The target is a glyoxalase-like domain protein from Bacteroidota.
Target sequence: MKHLISIVEIPVIDFERAVTFYSSVLGINIEKMDMDGTLMGIFLTEEESTNICLIKDENVQPSANGTMVYFNTETDLQPVLERIEPSGGKILLPKTEISPEMGYFALFLDTEGNKIGLHSEK
Starting binder, a 92-residue minibinder: SERIKRIKKKLKRKIKDLEELLEELEEDDDDDESEDLKELKKESKEGIKAAKEVIKKGIEDEEIYKDALKTVFSYHQTLSLYLFRARLRRAQ
Every structure and every outcome described here is computed by a model; none has been measured in the laboratory.

What happens when one positive side chain replaces another at the binder's K14? This residue sits on helix 1 and forms a salt bridge with the target's E48, in a loop. The mutation is K14->R.

The mutant scores level with the parent, the starting design, so K14 stays. R14 keeps the salt bridge and also packs against E48, while the binder's Q77 loses contacts with the target's I42, F43 and L44. Both side chains carry the charge that E48 calls for, which probably explains the small difference.

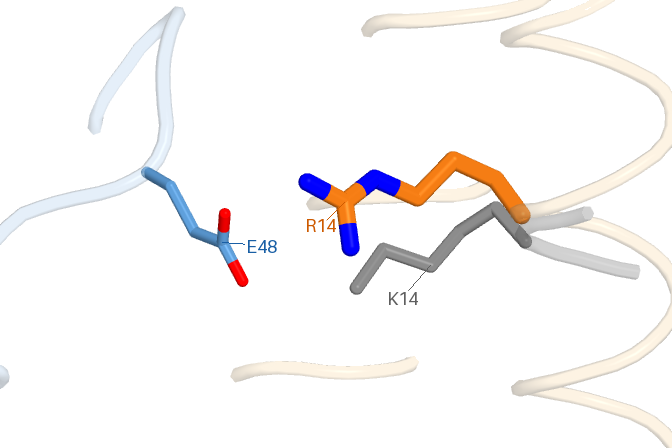
K14->R beside the target's E48, with the old side chain in gray, the new one in orange and the target in blue. In every panel, a dashed line is a polar contact in that particular model; a bond that most other predictions lack is treated as absent in the text.

Does the shape of an oily side chain matter at L81? This helix 3 residue of the binder packs on the target's I7, I42 and N51, all on strands. The mutation is L81->I.

It scores level with the parent, and L81 is kept. I81 touches the same three residues, as might be expected from two greasy side chains of equal size.

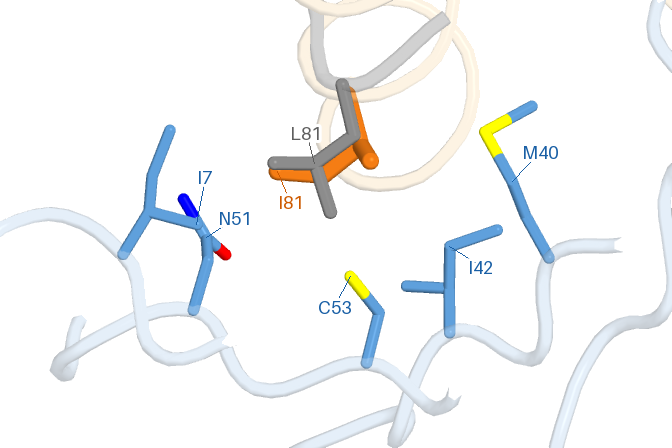
L81->I, drawn with the target's I7, M40, I42, N51 and C53.

Can a loop residue with no steady contact be put to work? The binder's S34 is one, and the mutation S34->D gives it a negative charge.

The score is level with the parent's, so S34 remains. D34 of the binder only grazes the target's D34, M35 and D36. Two of those are acidic too, so like charges probably leave it little to gain.

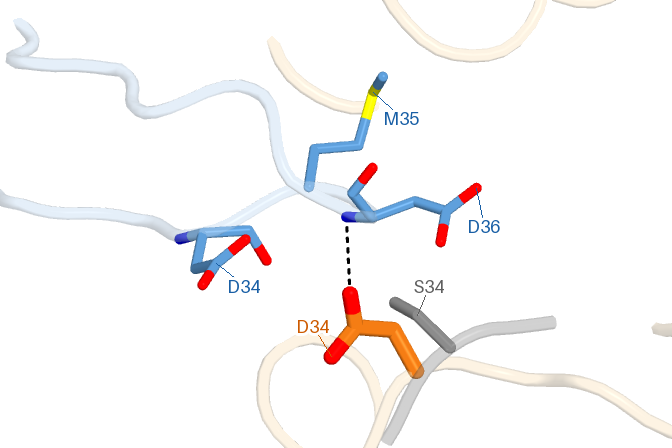
S34->D in the binder, near the target's D34, M35 and D36.

What does a longer polar side chain do at S74? On helix 3 of the binder, S74 packs on the target's L44, a loop residue. The mutation is S74->Q.

This one scores far above the parent, and Q74 is carried forward. The new side chain still packs on L44 and adds an H-bond to the backbone of the target's T45. Glutamine's extra length and polar end likely make that possible. Nearby, L81 now also reaches the target's C53, and R85 reaches T38.

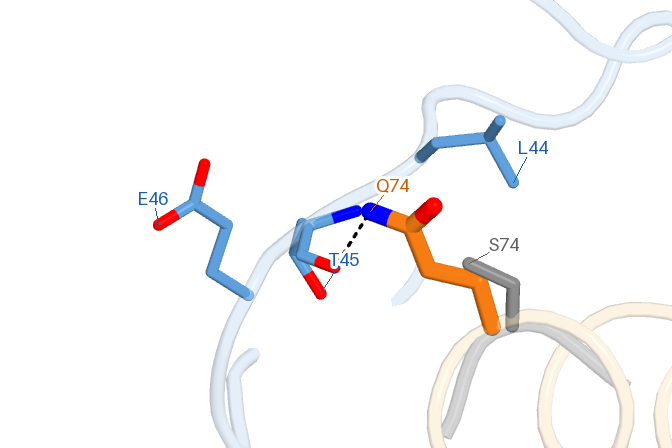
S74->Q, with the target's L44, T45 and E46.

With Q74 now in the parent, is the hydroxyl of T78 needed? This helix 3 residue packs on the target's M33 and I42, and the mutation T78->V swaps the hydroxyl for a methyl group.

The result is level with the parent, so T78 stays. V78 holds both contacts and adds one with the target's E31, while Q77 loses its packing on L44. The two side chains are close in size, which may be why either will do.

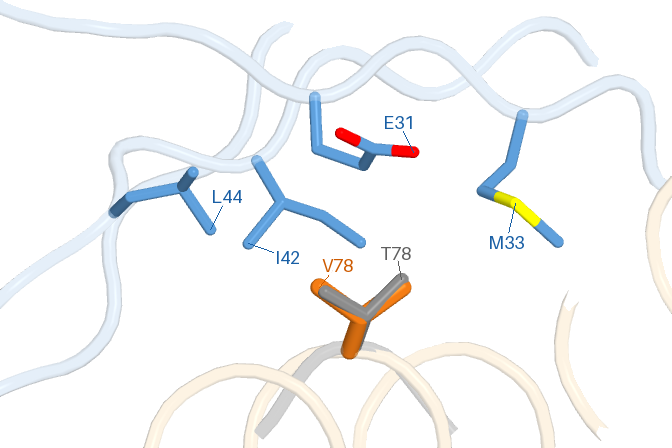
T78->V, with the target's E31, M33, I42 and L44.

Does L81->I behave the same way in the new parent? L81 now packs on the target's C53 as well as on I7, I42 and N51.

This time the mutation scores below the parent, and L81 stays. I81 misses C53, and the binder's R85 and R89 lose some of their packing on the target's T38, I55 and D36. Isoleucine is as oily as leucine but branches differently, so shape may be the issue; the modest change in contacts leaves that uncertain.

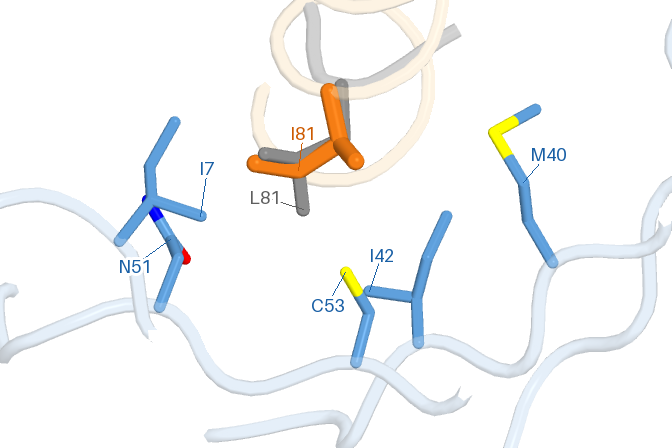
L81->I in the parent carrying Q74, with the target's I7, M40, I42, N51 and C53.

Could an aromatic ring replace the charge at K70? This helix 3 lysine packs on the target's E46 and forms a salt bridge with it. The mutation is K70->Y.

The mutant scores far below the parent, and K70 is retained. Y70 still packs on E46, but the salt bridge is gone, and so is Q74's H-bond to the backbone of T45. A neutral ring can't answer the glutamate's charge, which is the likeliest reason for the drop.

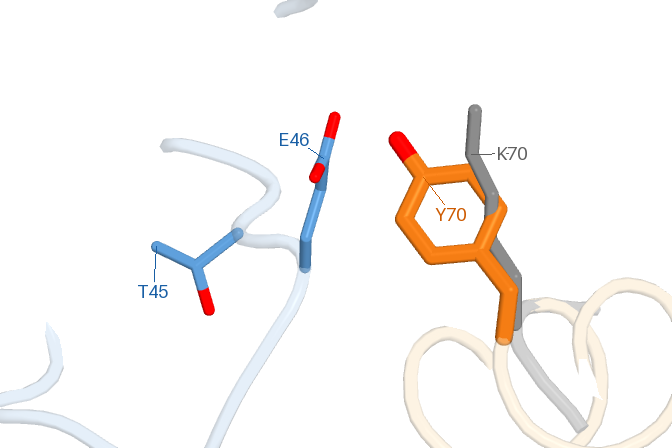
K70->Y, with the target's T45 and E46.

What if the ring at Y82 becomes smaller and more polar? Y82 lies on helix 3 of the binder and packs on two strand methionines of the target, M33 and M35. The mutation is Y82->H.

It lands far below the parent, so Y82 stays. H82 still touches both methionines, yet the binder's D36 loses its packing on M33, and R89 loses its packing on M35 and D36 of the target. Histidine probably offers these oily neighbours a poorer surface than tyrosine does.

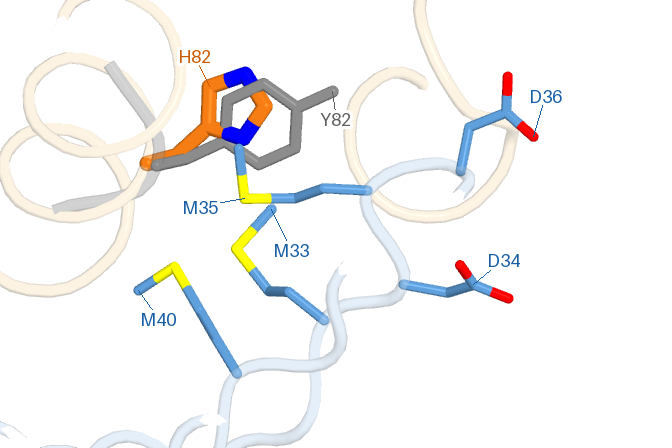
Y82->H, with the target's M33, D34, M35, D36 and M40.

Would a positive charge serve better than a neutral amide at Q74? Q74 packs on the target's L44 and H-bonds to the backbone of T45, and acidic residues lie close by. The mutation is Q74->R.

The score falls far below the parent's, and Q74 is kept. R74 does gain a salt bridge with the target's E31 and still packs on L44, but the H-bond to T45 disappears, along with one from Q77 to the same backbone. The new charge pairing apparently doesn't make up for the lost polar contacts.

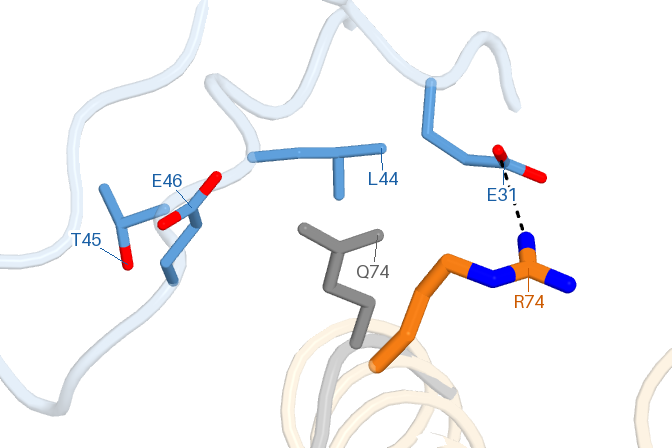
Q74->R, with the target's E31, L44, T45 and E46.

Can L81 carry a charge? It packs on the target's I7, I42, N51 and C53, and the mutation L81->K puts an amine at the end of the chain.

The mutant scores far below the parent, so L81 remains. K81 keeps only I42 and C53, and Q77 loses its H-bond to N51 while gaining one to T45. Burying a charge against mostly oily residues is usually costly, and that is the probable cause.

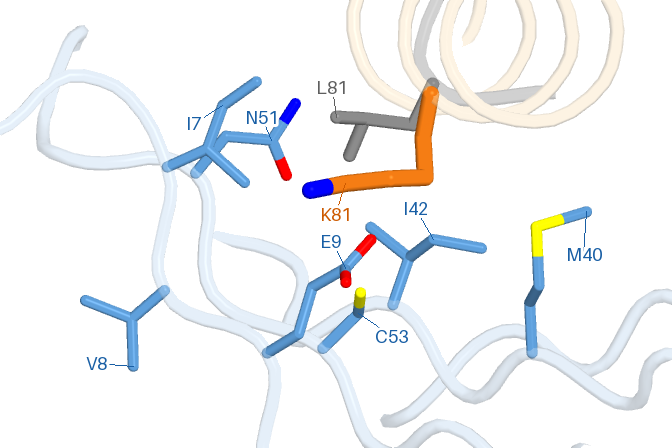
L81->K, with the target's I7, V8, E9, M40, I42, N51 and C53.

How much does R89 depend on its charge? Near the end of helix 3, it forms salt bridges with the target's D36 and D57, H-bonds to T38 and to the backbone of M35 and D36, and packs on M35 and D36. The mutation is R89->L.

It scores below the parent, and R89 stays. L89 packs on M35 and does nothing else. Leucine has no charge or polar group to offer the two aspartates, a likely reason for the loss.

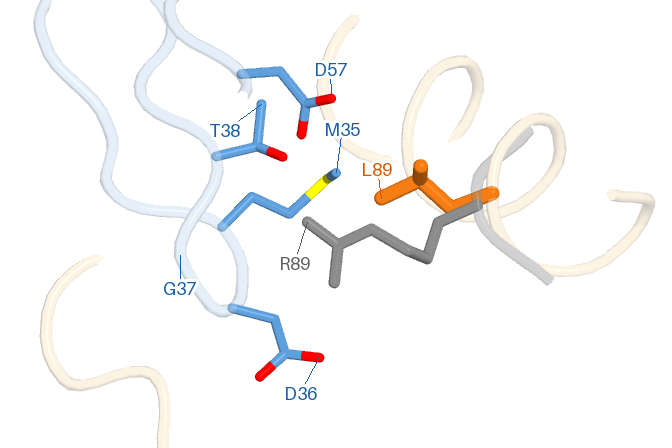
R89->L, with the target's M35, D36, G37, T38 and D57.

Is there room for a bigger side chain at A86? This small helix 3 residue only just meets the target's M35. The mutation is A86->I.

The outcome is level with the parent, and A86 is kept. I86 packs properly on M35, but the added oily contact brings no predicted benefit, and the contacts don't show why.

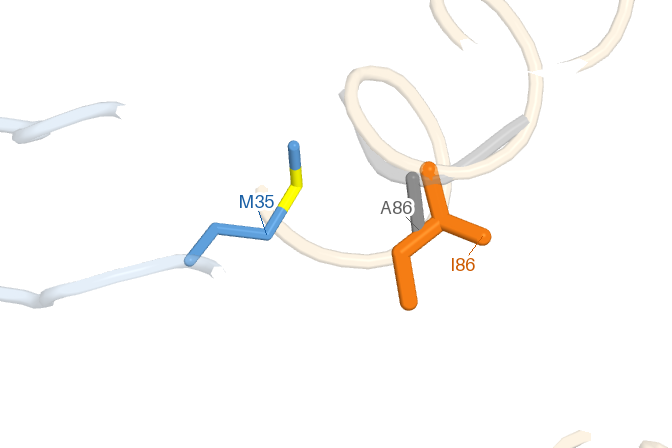
A86->I, with the target's M35.

Is the salt bridge at R85 essential? R85, on helix 3, pairs with the target's E9 and packs on M35, T38, M40 and I55. The mutation R85->L removes the charge.

The mutant scores level with the parent, so R85 stays. L85 packs on M35 and M40 only, and R89 loses its H-bond to the backbone of D36. Leucine suits the methionines, which may offset the missing salt bridge.

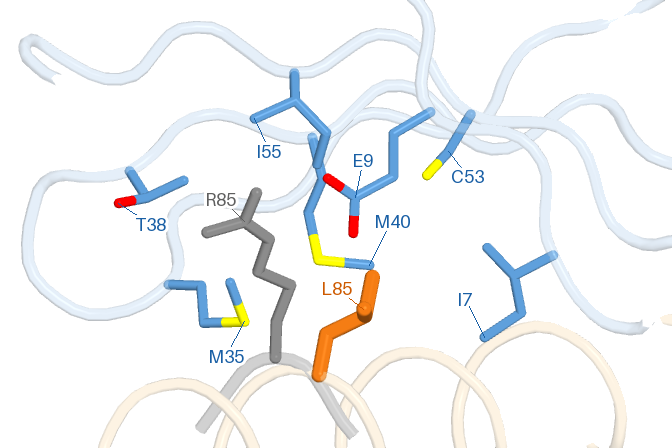
R85->L, with the target's I7, E9, M35, T38, M40, C53 and I55.

What does a positive charge do at L40? This helix 2 residue of the binder packs on the target's M33, close to the acidic E31. The mutation is L40->K.

It scores far above the parent, and K40 is carried forward. K40 still packs on M33 and now forms a salt bridge with E31, while T78 also comes to pack on E31. Lysine's long carbon chain can lie against the methionine while its charge meets the glutamate, a plausible source of the gain.

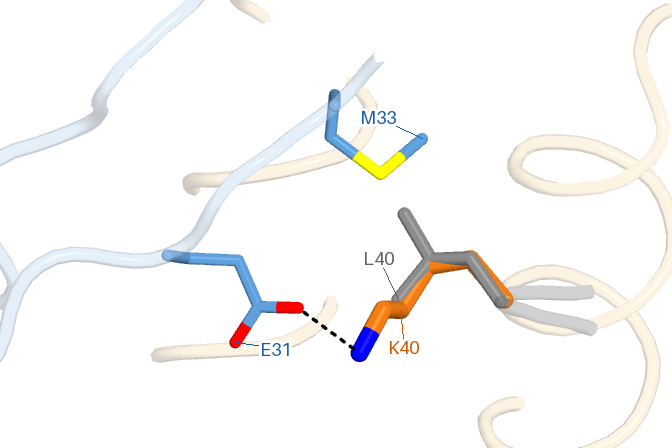
L40->K, with the target's E31 and M33.

With Q74 and K40 both in the parent, does F84 need to be so oily? F84 is on helix 3 and packs on the target's I7. The mutation is F84->H.

The score is level with the parent's, and F84 stays. H84 still packs on I7, and R85 shifts some of its packing from I55 to E9 and M35. Both side chains are flat rings, which may be enough for this single contact.

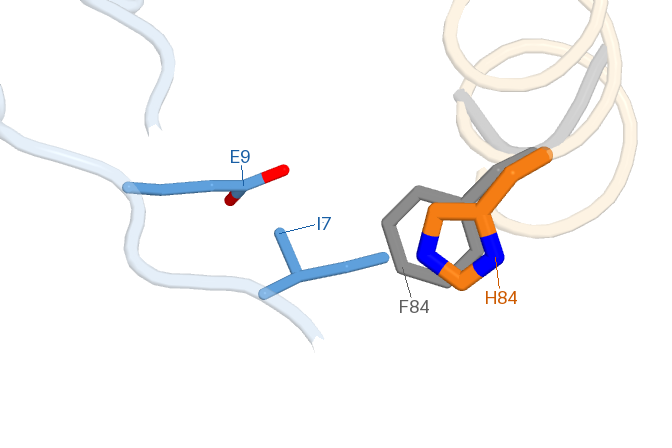
F84->H, with the target's I7 and E9.

If leucine is tolerated at position 85, what about a tyrosine? R85 has its salt bridge with the target's E9 and packs on M40 and I55. The mutation is R85->Y.

Again the score is level, and R85 is kept. Y85 replaces the salt bridge with an H-bond to E9 and packs on E9, M35, M40 and I55. Its ring and hydroxyl seem to suit this mixed patch about as well as arginine does.

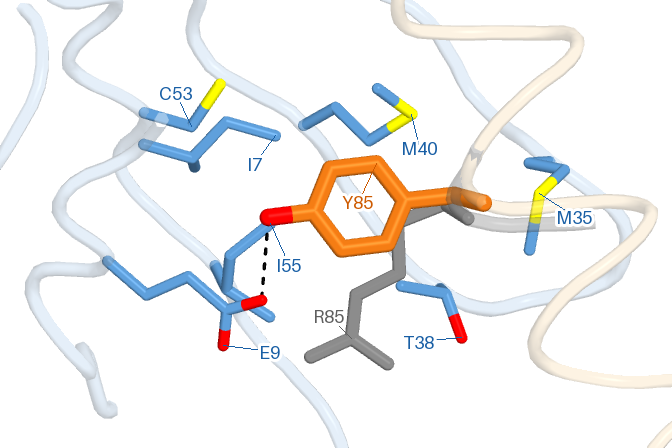
R85->Y, with the target's I7, E9, M35, T38, M40, C53 and I55.

Does leucine do more than isoleucine at A86? A86 packs on the target's M35, and the mutation is A86->L.

It too scores level with the parent, so A86 remains. L86 packs on the same methionine, while R89 loses its salt bridge with the target's D57. Any benefit from the extra bulk may be cancelled by that loss.

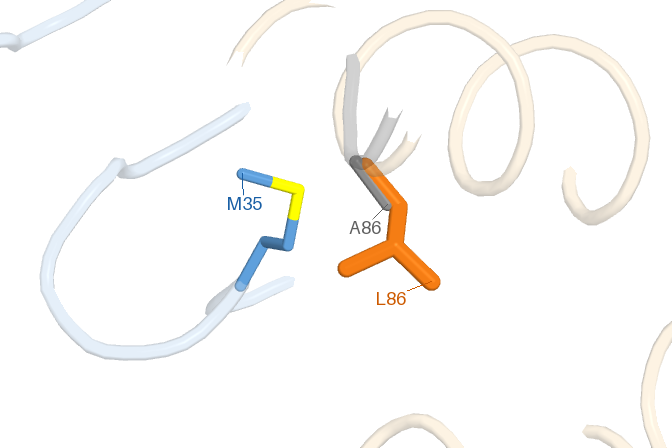
A86->L, with the target's M35.

Does L37 matter, given that it hardly meets the target? It sits on helix 2 of the binder, at the edge of M33. The mutation L37->A trims it back.

The mutant scores below the parent, and L37 stays. A37 touches M33 as faintly as before, but K40 loses its packing on M33 and R89 its salt bridge with D57. Direct contact doesn't explain the drop; the smaller side chain may disturb how the binder holds its neighbours in place.

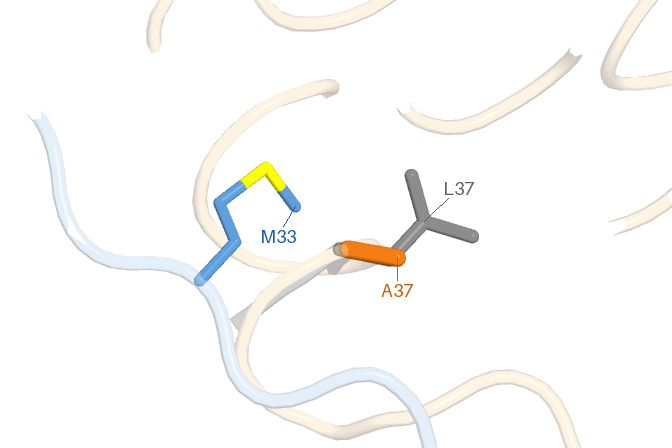
L37->A, with the target's M33.

The best design overall is therefore the start plus two mutations, S74->Q and L40->K. It scores far above the starting design, with a confidently predicted interface.
Final binder: SERIKRIKKKLKRKIKDLEELLEELEEDDDDDESEDLKEKKKESKEGIKAAKEVIKKGIEDEEIYKDALKTVFQYHQTLSLYLFRARLRRAQ

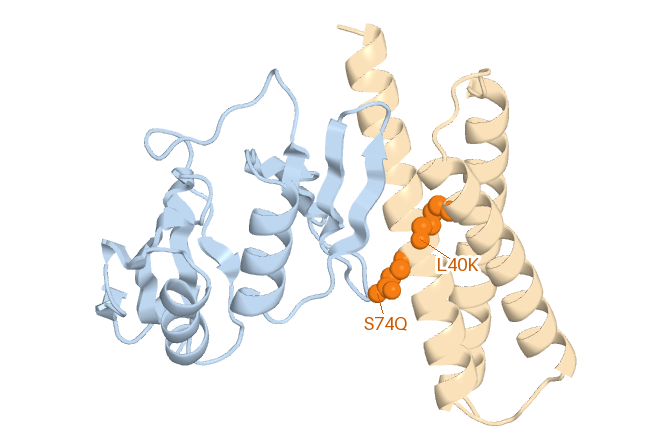
The whole final complex, target in pale blue and binder in pale orange, with the side chains that differ from the start as orange spheres.

What does this target want from a binder? The predictions favor a helix 3 that carries most of the interface, with helix 2 supporting it. Positive charge is favored where it meets an acid and keeps its neighbours' contacts: K70 at the target's E46, R89 at D36 and D57, and K40 at E31. Charge alone isn't enough, since R74 also reaches E31 and scores far lower than Q74. Position 74 favors a neutral polar side chain long enough to reach the T45 backbone.

Position 81 favors an oily side chain, leucine being the safest choice, and a charge there is best avoided. Position 82 favors tyrosine over histidine against M33 and M35. Other positions are forgiving: 14 accepts either positive residue, 78 takes threonine or valine, 84 takes phenylalanine or histidine, and 85 takes arginine, leucine or tyrosine. Extra bulk at 86 and a negative charge at 34 bring no predicted gain. Finally, L37 is worth keeping even though it hardly touches the target.